# Mutating a minibinder against cytochrome c-551

The target is cytochrome c-551 from Pseudomonadota: MKSLSLLIAVGATVFSMSSMAAPDEDAAMKLAKDSGCTKCHSVDKTKKGPAYQKTAAKFKGKADAESKIYDSLTKPHKVKFEDGTEEEHKLVKSKDEAQIRNLVQWILAQ

The starting binder is a 64-residue miniprotein: QFSAAELARVLSEPDPDLFIMKAEVAKRRIREAMAAGVGRSADEYNRMIRELDRKHREIERRSQ

A model of the two together, with the target as the first chain:
Amino acid sequence: MKSLSLLIAVGATVFSMSSMAAPDEDAAMKLAKDSGCTKCHSVDKTKKGPAYQKTAAKFKGKADAESKIYDSLTKPHKVKFEDGTEEEHKLVKSKDEAQIRNLVQWILAQ
Amino acid sequence: QFSAAELARVLSEPDPDLFIMKAEVAKRRIREAMAAGVGRSADEYNRMIRELDRKHREIERRSQ
């Protein structure tokens, strides 16, 4: 009765779960472009909306990061700009949960 | 590290908004590789950054 077999089984199970996959960057960028996100966002420069690097830093270590970004991409809401104007925030043009969550993970990886 | 093939793929992106994002990610990776001292010389990596910046400036000029 050795712990060796338990460690192997536990280790394999832990490392085979979904959170180890890196996001598909090309797919994430394409969805962002097709949805109009790139008109206001880039990776390292804030435009009308924050750079994705700033968004990733803001949510680093927060348990609700994924859900908040997901909601921002899927639930209607308004954003206010520096000149005092407001617009409806653009929503992703995909209903595919996996595509949307891939974009969320890509944003958080920046 | 960052290869010449990766640079060519980024430079060949026809959509200007996608190019800008891909170039920003590429420059971050190039700067990380330079700081780590892996792969190419600093001179080679700096040439890669200059090519990405040149195309970015061209895109900005055309959008004026």

The site centres on a nonpolar patch formed by target M29 and V43, bordered by polar side chains. The binder meets it mainly with helix 2, laying L18, M21, K22 and V25 against the patch. Binder D15 and D17 form salt bridges with target K33, binder E24 sits beside target D44, and binder R28 hydrogen-bonds to target Q110.

All structures and outcomes here are computed predictions, not measurements. Mutations always refer to the binder, and each design is built on and compared with the current lead, initially the starting sequence.

## F2Y

Q: What does F2Y do in the binder's N-terminal loop?

A: Predicted affinity stays about the same. F2 has no steady target contact, and the variant gives no reliable pose, so the added hydroxyl's role is unclear. The starting sequence remains the lead.

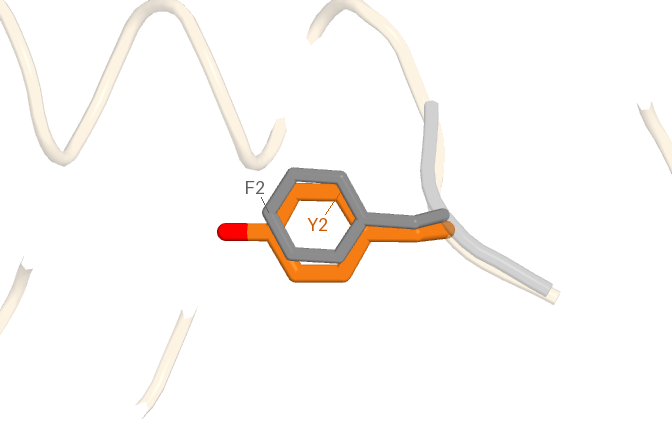
Close-up of F2Y, with no target residue near enough to draw; close-ups show the old side chain in gray, the new in orange and target residues in blue. Only one of the repeated predictions is pictured each time, with dashes for its possible hydrogen bonds; a bond that most other predictions lack is treated as absent in the text.

## H56Q

Q: How does H56Q, in helix 3, affect the design?

A: Predicted affinity increases greatly. Neither side chain makes steady contact with the target, but elsewhere binder E60 gains a salt bridge with target K45, and binder V25 now rests against target E25. The effect may be indirect, through how the helices settle. This becomes the current lead.

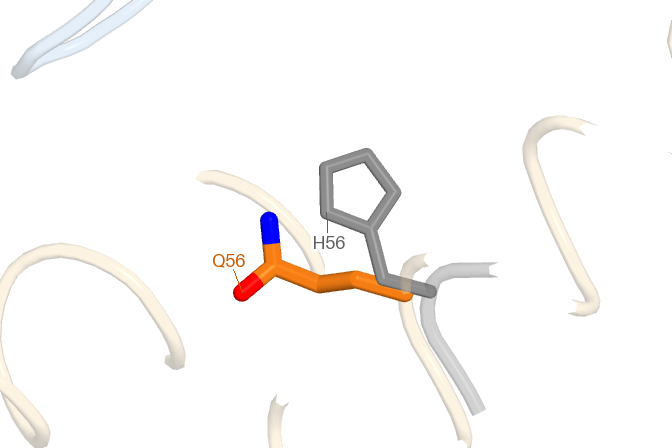
Close-up of H56Q, with no target residue in range.

## E6A

Q: What follows when E6A removes a charge from helix 1?

A: Predicted affinity is essentially unchanged. Position 6 holds no target contact either way. Binder E24 loses its hydrogen bond to the target D44 backbone and binder V25 leaves target E25, at no evident cost. E6 stays.

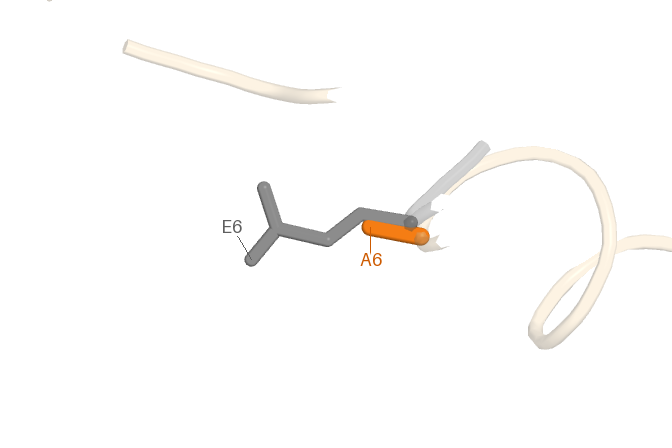
Close-up of E6A, without nearby target residues.

## D17E, M21Q and E24K

Q: How do D17E, M21Q and E24K fare together in helix 2?

A: Predicted affinity decreases sharply, and no reliable pose emerges. In the lead, binder D17 pairs with target K33, M21 lies against target M29, T38 and V43, and E24 hydrogen-bonds to target S42 and the V43 and D44 backbone. A polar glutamine may suit the nonpolar patch poorly, but no mutation is isolated. All are dropped.

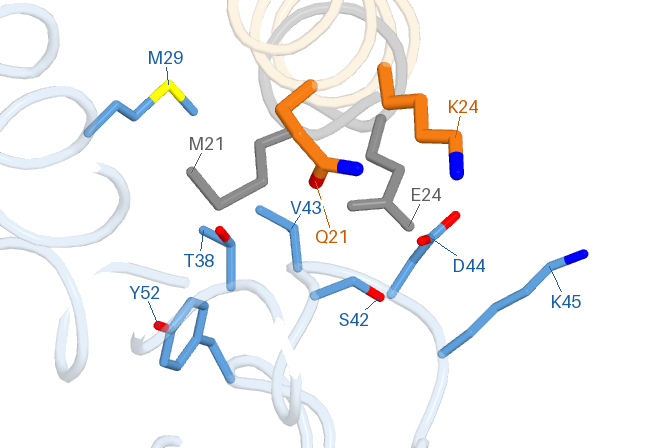
Close-up of M21Q and E24K with target M29, T38, S42, V43, D44, K45 and Y52.

## D17Y, M21W and K22I

Q: What happens with D17Y, M21W and K22I in the same helix?

A: There is a large decrease in predicted affinity, with no dependable pose. Tyrosine cannot keep the salt bridge to target K33, tryptophan may be too bulky for methionine's place, and isoleucine replaces a lysine that lay against target M29. Any of these could contribute, and the lead stands.

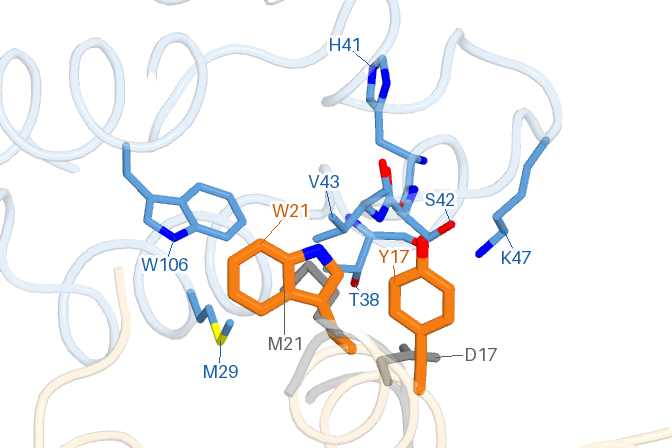
Close-up of M21W and D17Y, laid onto the earlier design's pose, with target M29, T38, H41, S42, V43, K47 and W106.

## D15T, D17L and E24Q

Q: What comes of neutralizing acids with D15T, D17L and E24Q?

A: Predicted affinity decreases steeply, leaving the binder's placement uncertain. Binder D15, in the loop before helix 2, and D17 both pair with target K33, and neither replacement offers a negative charge. That loss is a plausible cause, though the change beside target D44 cannot be judged separately. The set is discarded.

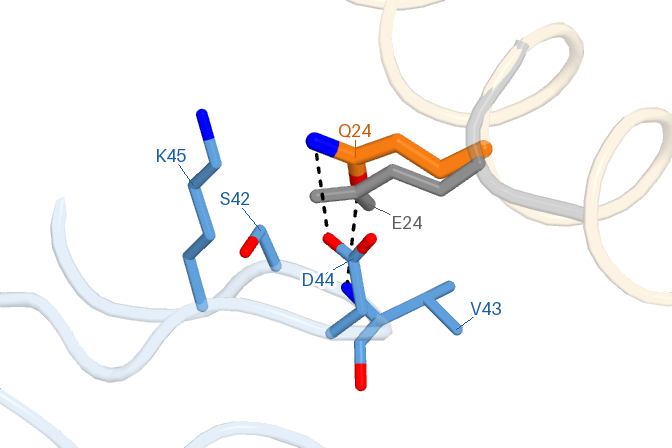
Close-up of E24Q with target S42, V43, D44 and K45.

## L18S, E24S and V25Q

Q: How does helix 2 respond to L18S, E24S and V25Q?

A: Predicted affinity decreases greatly, and the pose cannot be trusted. In the lead, binder L18 covers target M29 and K33, while V25 touches target E25, M29 and V43. Polar replacements probably cover this surface less well, and serine at 24 may be too short for glutamate's hydrogen bonds. None is kept.

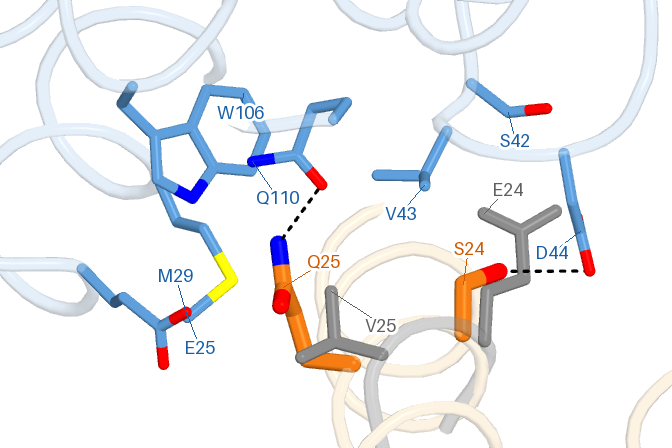
Close-up of E24S and V25Q with target E25, M29, S42, V43, D44, W106 and Q110.

## F2Y, L18I and E24Q

Q: What results from combining F2Y, L18I and E24Q?

A: Predicted affinity increases by a large margin. Binder Y2 has no steady contact, and I18 covers target M29 and K33 as leucine did. Binder E24 placed a negative charge near target D44; Q24 instead hydrogen-bonds to that residue and keeps the bond to the target V43 backbone. Elsewhere, binder K22 gains a salt bridge with target D26, while binder R28 loses its bond to the target Q110 backbone and binder V25 leaves target E25.

Trading repulsion for a hydrogen bond is an attractive explanation, but E24Q is never tested alone, and it did not rescue the design with D15T and D17L. All three mutations enter the current lead.

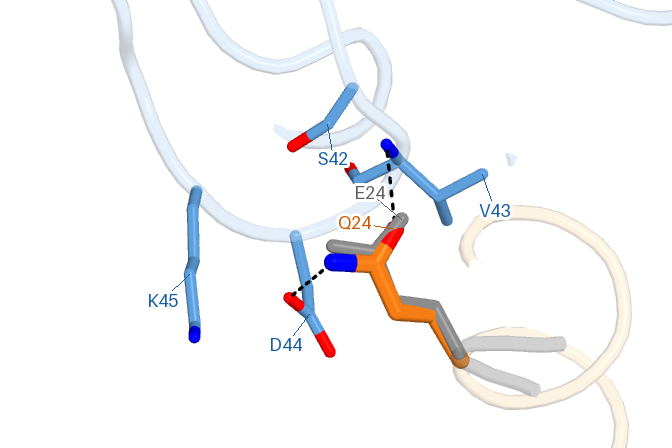
Close-up of E24Q with target S42, V43, D44 and K45.

## M34I, A42R and I59V

Q: What is the effect of M34I in helix 2 with A42R and I59V in helix 3?

A: Predicted affinity holds about level. None of these positions steadily touches the target before or after, which fits the lack of change. The lead is retained.

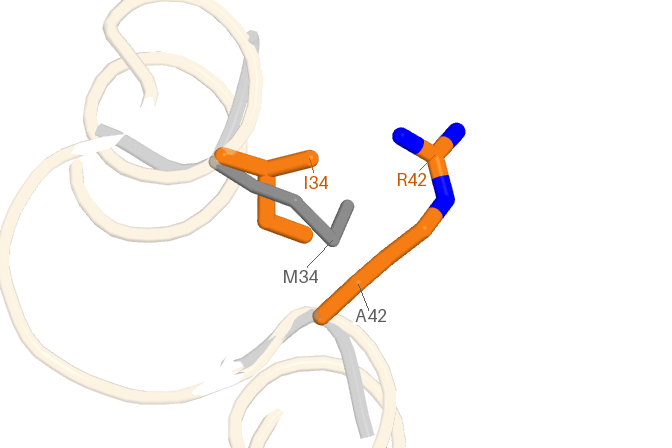
Close-up of M34I and A42R, with no target residue nearby.

## N46Q

Q: What does N46Q do in helix 3?

A: Little changes in predicted affinity. The amide side chain grows by one carbon and still has no steady target partner. The lead keeps N46.

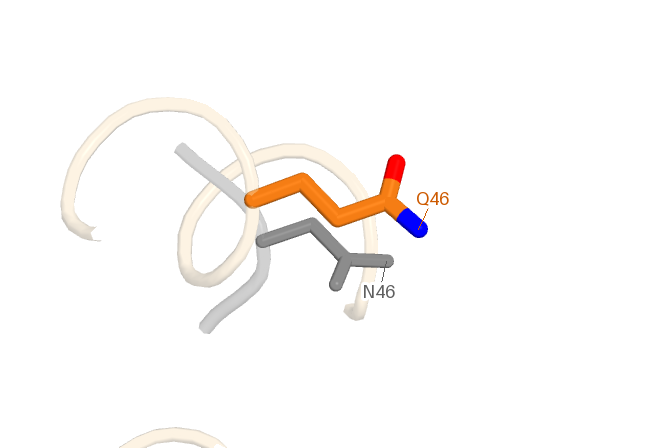
Close-up of N46Q, with no target residue in range.

## S3T, A4L and L7Q

Q: How do S3T, A4L and L7Q, around the start of helix 1, play out?

A: Predicted affinity remains much the same. None engages the target, and although binder V25 regains its contact with target E25, no clear benefit follows. They are not carried forward.

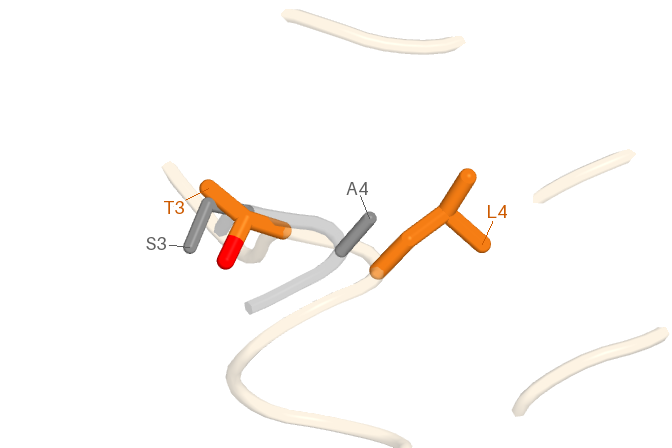
Close-up of S3T and A4L, without nearby target residues.

## D15N, R28S and E60L

Q: What happens when D15N, R28S and E60L each remove a charge?

A: Predicted affinity decreases markedly, with no reliable pose. In the lead, binder D15 pairs with target K33, R28 hydrogen-bonds to target Q110, and E60 pairs with target K45. The replacements cannot form those salt bridges, and serine probably lacks arginine's reach. The individual costs are unknown, and the lead stands.

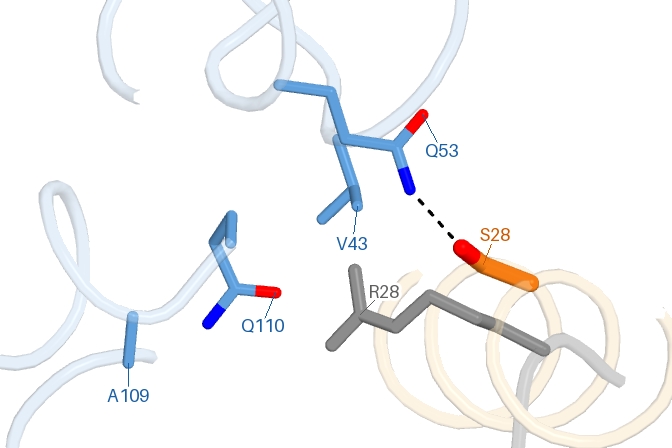
Close-up of R28S with target V43, Q53, A109 and Q110.

## D15W, Q24L and V25S

Q: What do D15W, Q24L and V25S do to the design?

A: A large decrease in predicted affinity follows, and the binder's position is uncertain. Tryptophan has no charge for target K33, leucine's side chain cannot hydrogen-bond to target V43 or D44, and serine offers target V43 less nonpolar surface than valine. Each is a plausible contributor, and all are dropped.

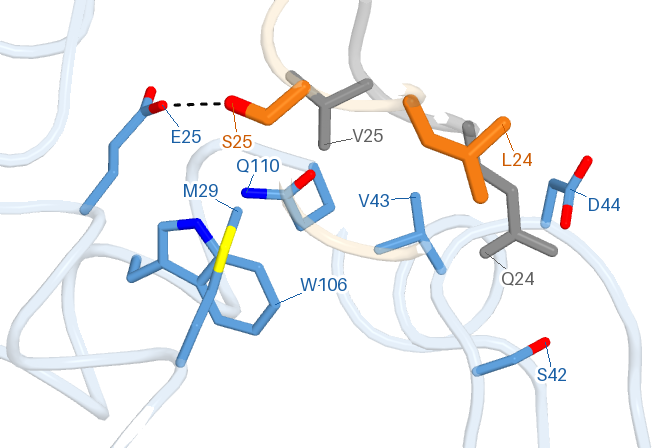
Close-up of Q24L and V25S with target E25, M29, S42, V43, D44, W106 and Q110.

## A42R, N46Q and S63Q

Q: How does helix 3 take A42R, N46Q and S63Q?

A: Predicted affinity increases. None of these residues steadily touches the target, so contacts do not explain the gain. A42R and N46Q appeared in neutral designs, but S63Q is not tested alone, and the combination may matter. This becomes the current lead.

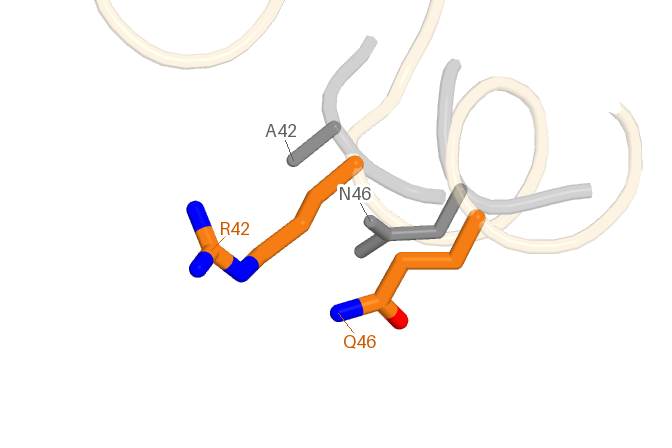
Close-up of A42R and N46Q, with no target residue nearby.

## M34I

Q: What does M34I do by itself?

A: Predicted affinity barely moves. Position 34 has no steady target contact. The lead's salt bridge between binder R29 and target E25 disappears, suggesting that it is dispensable. M34 stays.

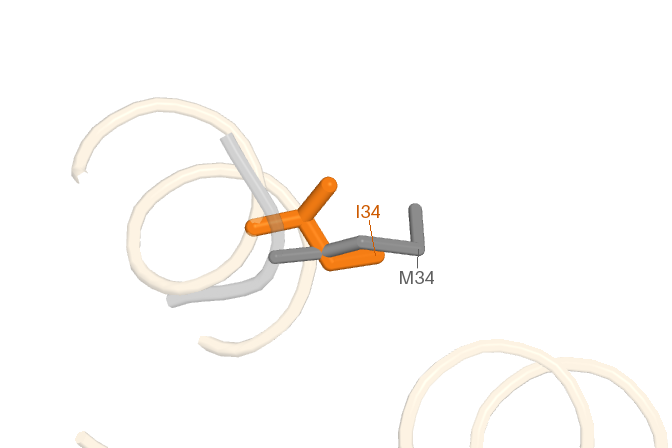
Close-up of M34I, with no target residue in range.

## L7Q, K27R and M34I

Q: What if L7Q and K27R accompany M34I?

A: Predicted affinity decreases. None of these positions has a steady target contact. Binder R29 again loses its salt bridge with target E25, but that also happened with M34I alone, so it hardly explains the decline. The lead is retained.

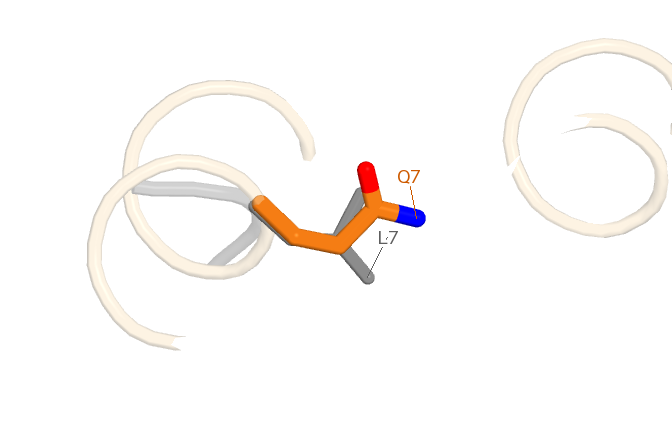
Close-up of L7Q, without nearby target residues.

## A4L, K27R and R57A

Q: How do A4L, K27R and R57A, one in each helix, fare?

A: The result is a decrease in predicted affinity. Neither the old nor the new side chains engage the target steadily, leaving the cause unexplained. The mutations are discarded.

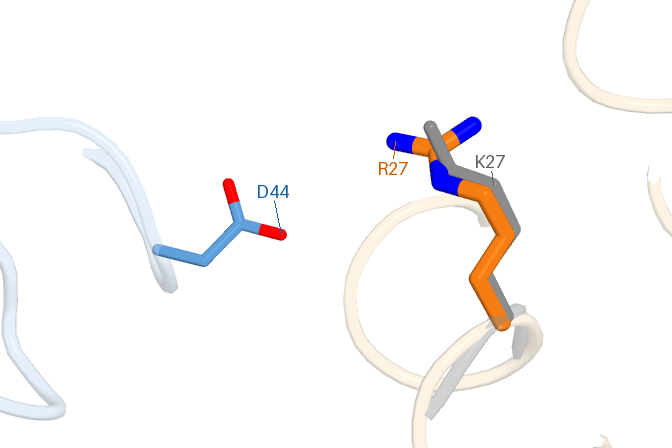
Close-up of K27R with target D44.

## Q1P, S12A and K27R

Q: What comes of Q1P at the N-terminus, S12A in helix 1 and K27R?

A: Predicted affinity decreases, although binder R28 regains its hydrogen bond to the target Q110 backbone. The mutated positions make no steady contacts. Every design containing K27R declines, which makes it a suspect, but it is never isolated. The lead stands.

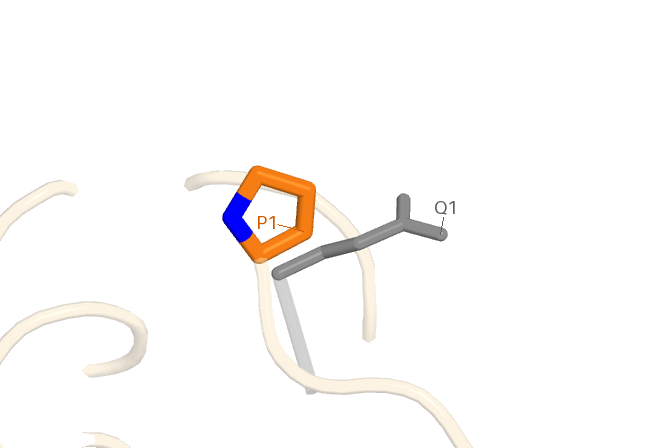
Close-up of Q1P, with no target residue nearby.

## What this target wants

The best design carries F2Y, L18I, E24Q, A42R, N46Q, H56Q and S63Q, with a confidently modelled interface and far higher predicted affinity than the start: QYSAAELARVLSEPDPDIFIMKAQVAKRRIREAMAAGVGRSRDEYQRMIRELDRKQREIERRQQ

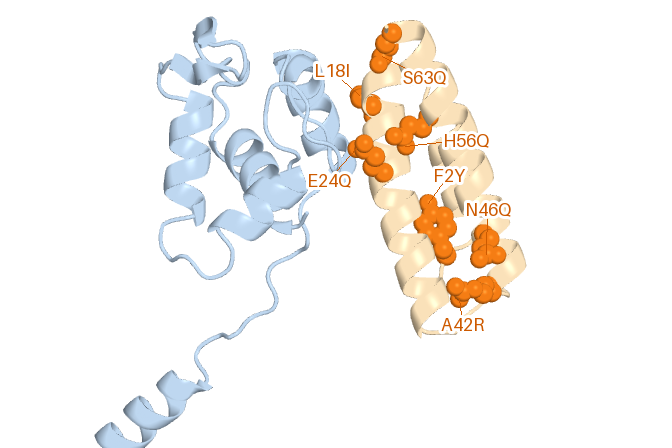
The whole final complex, with the target in pale blue, the binder in pale orange and side chains that differ from the start as orange spheres.

The predictions favor medium-sized nonpolar side chains at the centre of helix 2: binder I18 against target M29 and K33, M21 against target M29, T38 and V43, and V25 against target V43.

Around that centre, they favor matched polar chemistry. Binder D15 and D17 supply negative charge for target K33, binder K22 and R29 meet target D26 and E25, and binder R28 reaches target Q110. At binder position 24, the favored design has a neutral amide that hydrogen-bonds to target S42, D44 and the V43 backbone. Positions without steady contacts can matter too, as Q56 shows.

The predictions argue against making the centre polar or much bulkier, removing the acids facing target K33, and, more tentatively, introducing K27R. These warnings all come from combined mutations, so they say more about the overall pattern than about any single residue.